User: The target is a cupin domain protein from Alistipes.

Target sequence: MSRNPLRELRGDPGGESGGVVSADSREARTGSTTIVDTSESWDGTALPSYPAGTPRITILRITIAPGERLAMHRHPVINAGVVLQGELTVVAENGLSKTFSAGSGIVELVNTFHYGENQGTVPVDLVMFYAGGADLPLSVKR

Starting binder: QILTEREQHDRLMDELENSGLSISEKINYLVDRQYDAYQRLAKQDPDSEEGKRDEVLYEALVAAYKYLAPLQEIEDLNQ

Expert: Every structure and outcome here is predicted, and none comes from a binding measurement.

User: The first step is Y38N+L61A. Binder Tyr38, on helix 2, lies against target Tyr50, Pro51 and Leu136 and hydrogen-bonds to the Pro76 backbone. Leu61, on helix 3, has no lasting target contact. Is stronger binding predicted?

Expert: Yes, much stronger, and this becomes the reference. Asn38 hydrogen-bonds to the backbone of target Tyr50 and Ala52 and rests on Pro51, while Ala61 stays out of contact. Binder Tyr58 now meets target Ala52, and binder Ser24 bonds to the target's Arg142 backbone. A short amide may suit this loop's exposed backbone, though neither change is isolated.

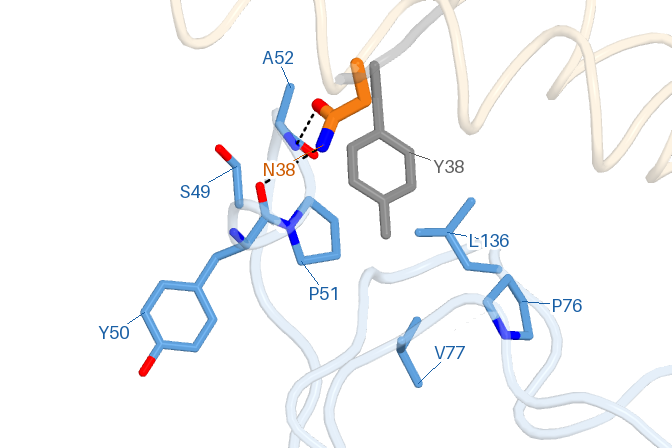
Y38N near target Tyr50, Pro51 and Ala52, with the old side chain gray, the new one orange and target residues blue. Each close-up shows one of several predicted models, with close polar atoms joined by dashes; only those that persist from model to model count as bonds in the text.

User: Binder Tyr58, on helix 3, touches target Ala52 and hydrogen-bonds to its backbone. What is the predicted impact of Y58R?

Expert: Predicted binding decreases, so Tyr58 stays. Arg58 finds no stable partner, and binder Asn38 loses its bond to target Tyr50. A flexible, charged chain probably fits this uncharged loop less well than a ring.

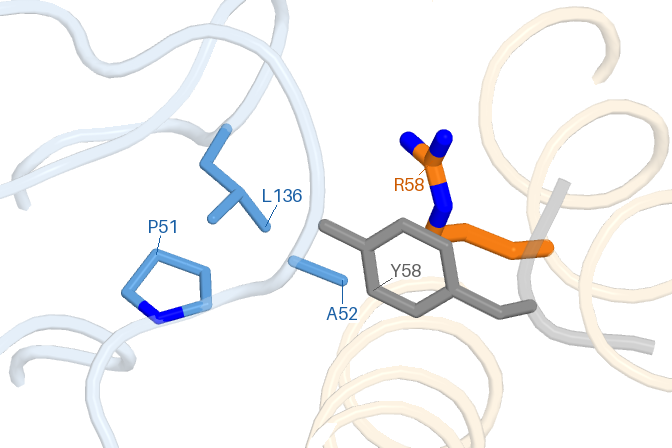
Y58R near target Pro51, Ala52 and Leu136.

User: Binder Asn28 hydrogen-bonds to target Arg74 and the Lys141 backbone, and binder Asp76 forms a salt bridge with Lys141. True or false: N28D+D76W should bind about as well as the reference.

Expert: False; it is predicted to bind far worse. The binder shifts, and Asp28 pairs with target Arg74, but neither Asp28 nor Trp76 holds Lys141. Aspartate lacks asparagine's side-chain hydrogen-bond donor and tryptophan has no charge, so either change could contribute.

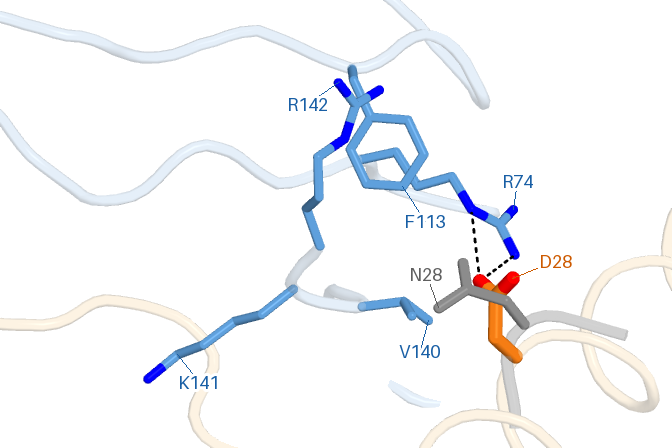
N28D near target Arg74, Val140 and Lys141.

User: Binder Tyr65, on helix 3, sits against target Pro137. Does the binder do better with Y65K?

Expert: No, predicted binding is far worse. No reliable bound arrangement emerges, so the new contacts are unknown. Aromatic rings stack well on proline, and lysine probably cannot replace that flat surface.

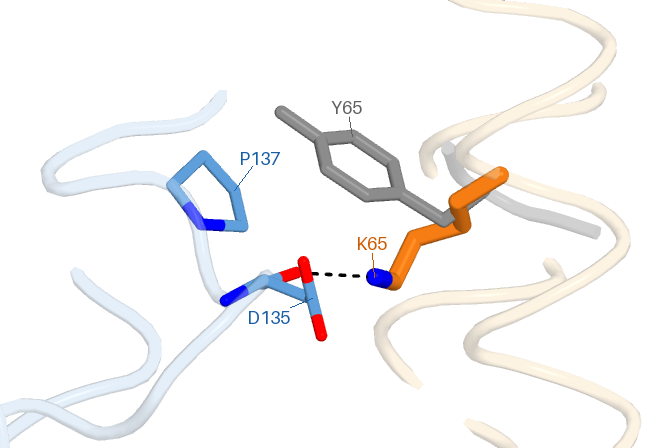
Y65K near target Asp135 and Pro137.

User: Binder Asp32, on helix 2, forms a salt bridge with target Arg74. Is D32E expected to enhance affinity, reduce it or leave it alone?

Expert: It is predicted to reduce it sharply. Glu32 keeps the bridge and adds a hydrogen bond to target Asn111, but binder Ser24 and Asp76 lose target Arg142 and Lys141. The extra length may disturb how the binder sits against that stretch.

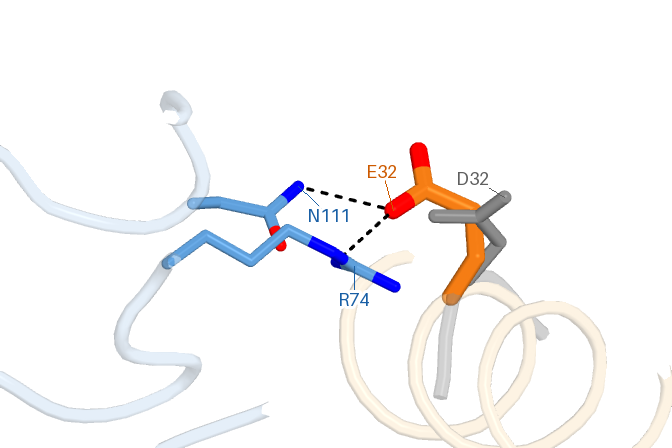
D32E near target Arg74 and Asn111.

User: Binder Asn38 bonds to the backbone of target Tyr50 and Ala52 and touches Pro51, while binder Glu49, on helix 3, has no regular contact. Does N38Y+E49P reduce predicted binding?

Expert: Yes, greatly. Tyr38 engages target Tyr50 and Pro51, but both it and binder Tyr58 are left without Ala52. Pro49 makes no contact. This fits an advantage for asparagine at 38, but proline could also disturb the helix.

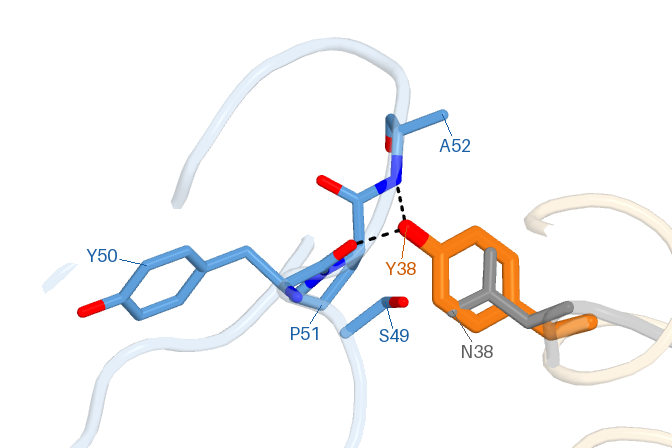
N38Y near target Tyr50, Pro51 and Ala52.

User: Binder Ile27, on helix 2, only grazes target Val140. Does I27V give stronger predicted binding than the reference?

Expert: Yes, and it becomes the new reference. Val27 itself has no consistent target contact. Binder Asn38 and Gln39 settle against target Ala52 and Ser49, while contacts with Pro48 and a bond to Tyr50 disappear. These exchanges do not clearly explain the gain.

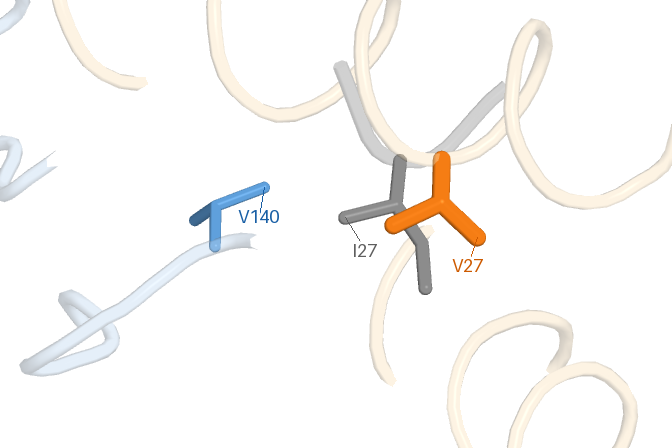
I27V near target Val140.

User: Binder Ala42, on helix 2, just brushes target Ser49, Tyr50 and Ala52. What should A42D do to binding strength?

Expert: Predicted strength falls steeply. Asp42 hydrogen-bonds to target Ser49, but binder Gln39 no longer nestles against that serine, nor Asn38 against target Ala52. The larger, charged side chain may crowd its neighbours off the loop.

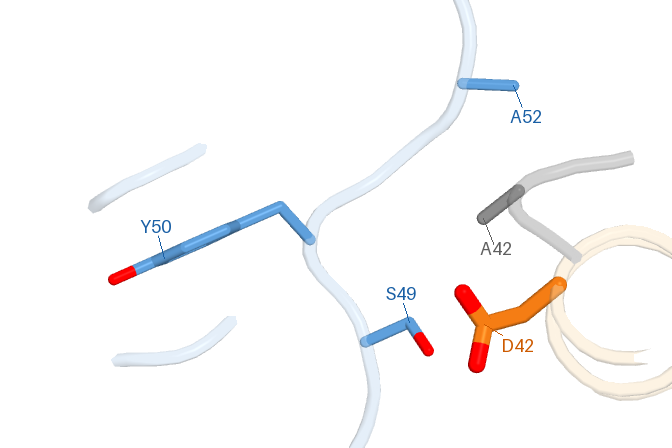
A42D near target Ser49, Tyr50 and Ala52.

User: Binder Asn28 still bonds to target Arg74 and the Lys141 backbone. True or false: N28K and the reference should bind about equally.

Expert: False; the variant is predicted to bind much worse. Lys28 reaches target Val140 and the backbone of Lys141 and Arg142, but gives up Arg74. Binder Ser24 and Asp76 also lose their partners. A long, positive side chain is probably ill suited to these basic surroundings.

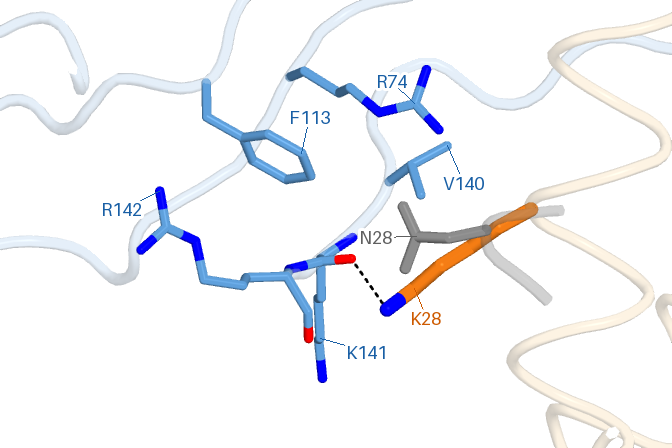
N28K near target Arg74, Val140, Lys141 and Arg142.

User: Binder Ala42 lightly touches the target's Ser49 loop. Is binding better with A42E?

Expert: No, it is predicted to be far worse. Like aspartate, Glu42 bonds to target Ser49 while binder Asn38 and Gln39 lose their close fit. Binder Asp76 also loses target Lys141. The longer acid apparently relieves none of the crowding.

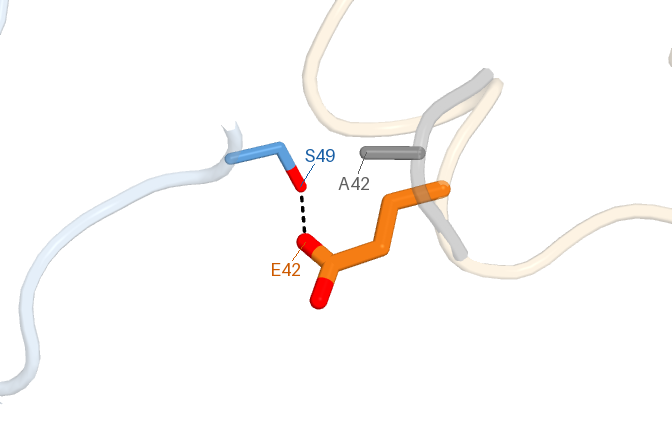
A42E near target Ser49, with the old binder laid onto the new pose.

User: Binder Val31, on helix 2, nestles against target Arg74, Pro76 and Val140. How would you categorise the effect of V31I on affinity?

Expert: Strongly affinity-reducing, by prediction. The variant has no trustworthy placement on the target. Isoleucine adds just one carbon, which suggests that valine already fills the available space.

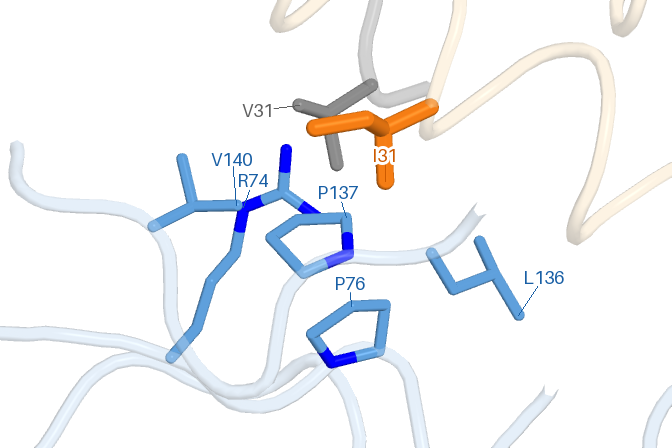
V31I near target Arg74, Pro76 and Val140.

User: Binder Tyr35, on helix 2, rests on target Pro76 and Asn111. Is Y35K expected to reduce binding?

Expert: Yes, by a large margin, and the predicted complex is too uncertain to give contacts. Lysine removes a broad ring from the proline and brings positive charge near target Arg74, and either could plausibly hurt.

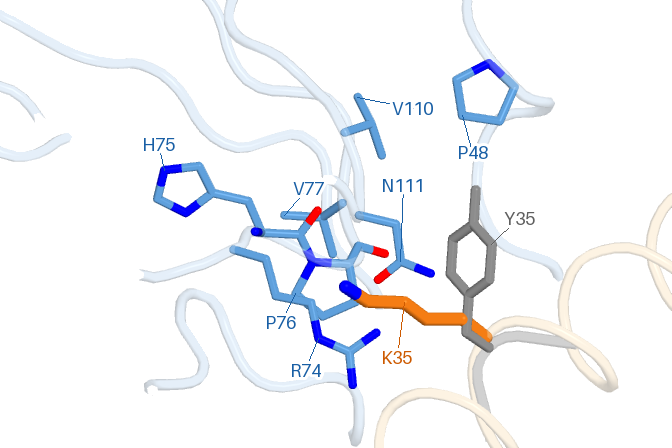
Y35K laid onto the earlier design's pose, near target Arg74, Pro76 and Asn111.

User: Binder Ala42 makes only glancing contact with target Ser49, Tyr50 and Ala52. Does A42Y strengthen predicted binding?

Expert: No, it weakens it. Tyr42 leans on target Ser49, with no other contacts gained. Since a neutral ring also loses ground, size is a likelier common cause at this position than charge alone.

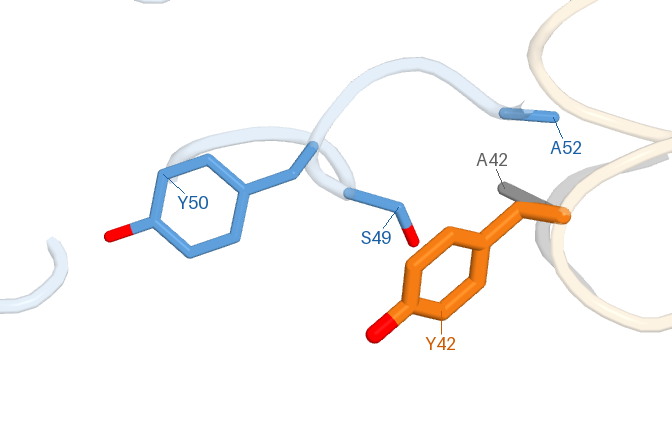
A42Y near target Ser49, Tyr50 and Ala52.

User: Binder Val62, on helix 3, touches target Asp135. What impact is expected from V62I?

Expert: Predicted binding is essentially unaffected, so Val62 stays. Ile62 reaches target Leu136 as well as Asp135, and the binder shifts, regaining Pro48 contacts but loosening against Ala52. This site seems able to accommodate an extra carbon without benefiting from it.

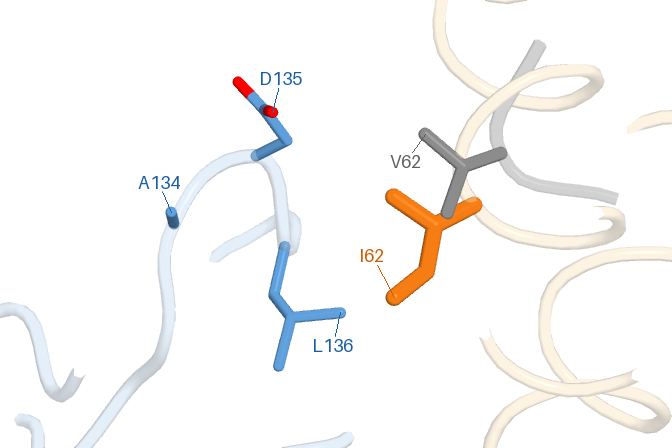
V62I near target Asp135 and Leu136.

User: Binder Gln8, on helix 1, has no persistent contact with the target. True or false: Q8M should bind about as well as the reference.

Expert: False; it is predicted to bind better and becomes the reference. Met8 is also away from the target, although binder Tyr58 gains contact with target Leu136. Methionine might stabilise the binder's helices, but the contacts do not establish a cause.

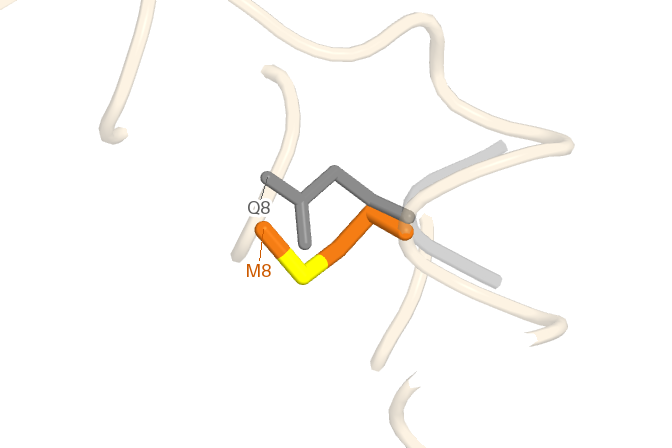
Q8M, with no target residue close enough to be drawn.

User: In this reference, binder Ala42 sits against target Ala52. Is predicted binding better with A42Y here?

Expert: No, far worse. Tyr42 lies on target Ser49 and Tyr50 instead of Ala52. Alanine's methyl group probably allows a close approach that the ring prevents, consistent with the other replacements here.

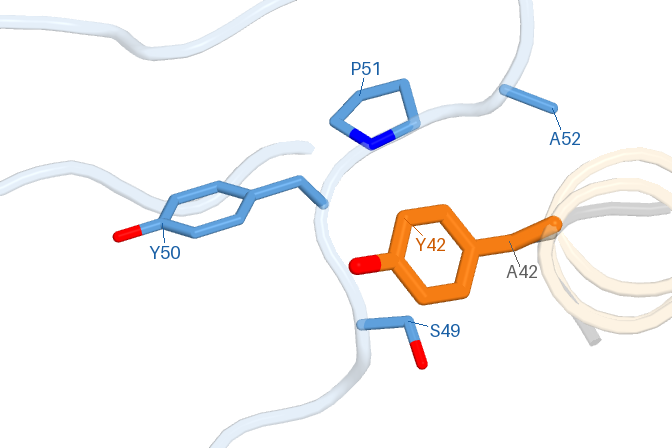
A42Y near target Ser49, Tyr50 and Ala52.

User: On helix 3, binder Val62 touches target Asp135, and Ala63 has no stable contact. Which affinity category fits V62A+A63V?

Expert: It is predicted to be roughly neutral, so the reference stands. Ala62 still touches target Asp135, Val63 stays clear, and binder Gln34 and Tyr58 gain bonds to the Asp135 backbone. Position 62 appears tolerant, though the paired changes could offset each other.

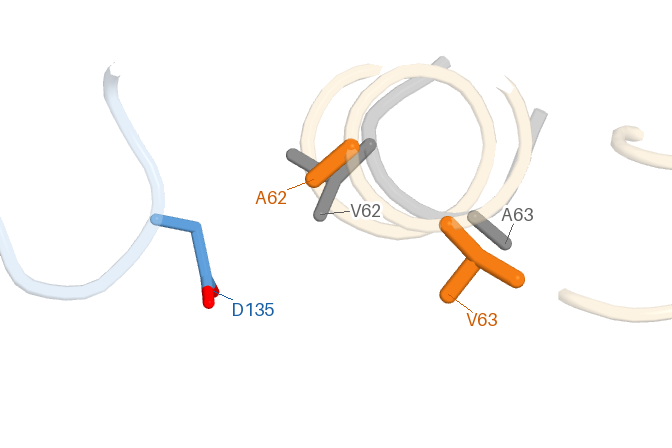
V62A+A63V near target Asp135.

User: On helix 3, binder Val56 has no sustained target contact, and Gln72 skims target Lys141 and Arg142. Does V56A+Q72E lower predicted binding?

Expert: Yes, so neither is kept. Ala56 remains out of contact. Glu72 leans on target Lys141, but binder Glu73 loses its salt bridge to that lysine. The neighbouring acids may compete, or the smaller Ala56 may weaken the fold.

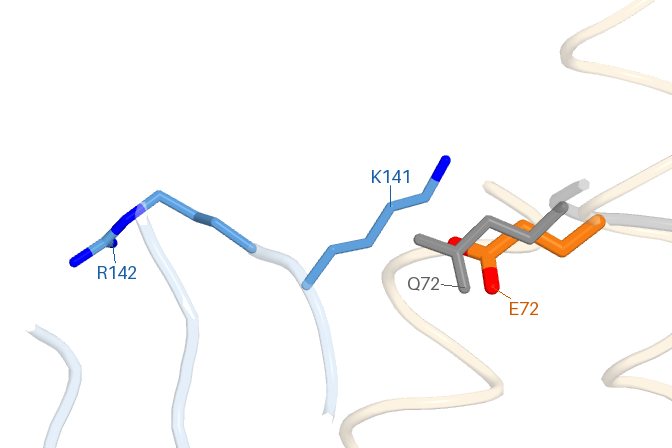
Q72E near target Lys141 and Arg142.

User: Which design is best overall?

Expert: The one carrying Q8M+I27V+Y38N+L61A. It has a confidently modelled interface and is predicted to bind far better than the start.

Final binder: QILTEREMHDRLMDELENSGLSISEKVNYLVDRQYDANQRLAKQDPDSEEGKRDEVLYEAAVAAYKYLAPLQEIEDLNQ

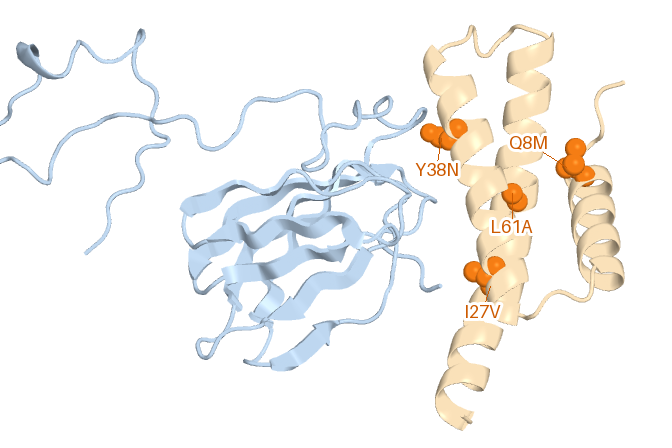
The final complex, with the target pale blue, the binder pale orange and side chains that differ from the start as orange spheres.

User: What does this target want from a binder?

Expert: The predictions favor a close fit of helices 2 and 3 against the target's loops. For packing, they favor binder Val31 against target Arg74, Pro76 and Val140, and rings at binder Tyr35, Tyr65 and Tyr58, against target Pro76, Pro137 and Leu136 respectively.

Short polar side chains suit helix 2. Binder Asn28 links target Arg74 and Lys141, and Asp32 pairs with Arg74. Binder Ser24, Asn38 and Gln39 bond to the backbone of target Arg142, Ala52 and Ser49, though Asn38's benefit is never isolated. On helix 3, binder Lys66 pairs with target Asp135, and Glu73 and Asp76 with target Lys141.

The predictions argue against lengthening binder positions 31 and 32, enlarging Ala42, or putting long, positive side chains at 28, 35, 58 or 65. Position 62 seems more forgiving. Met8 and Val27 are favored too, although direct contacts explain neither.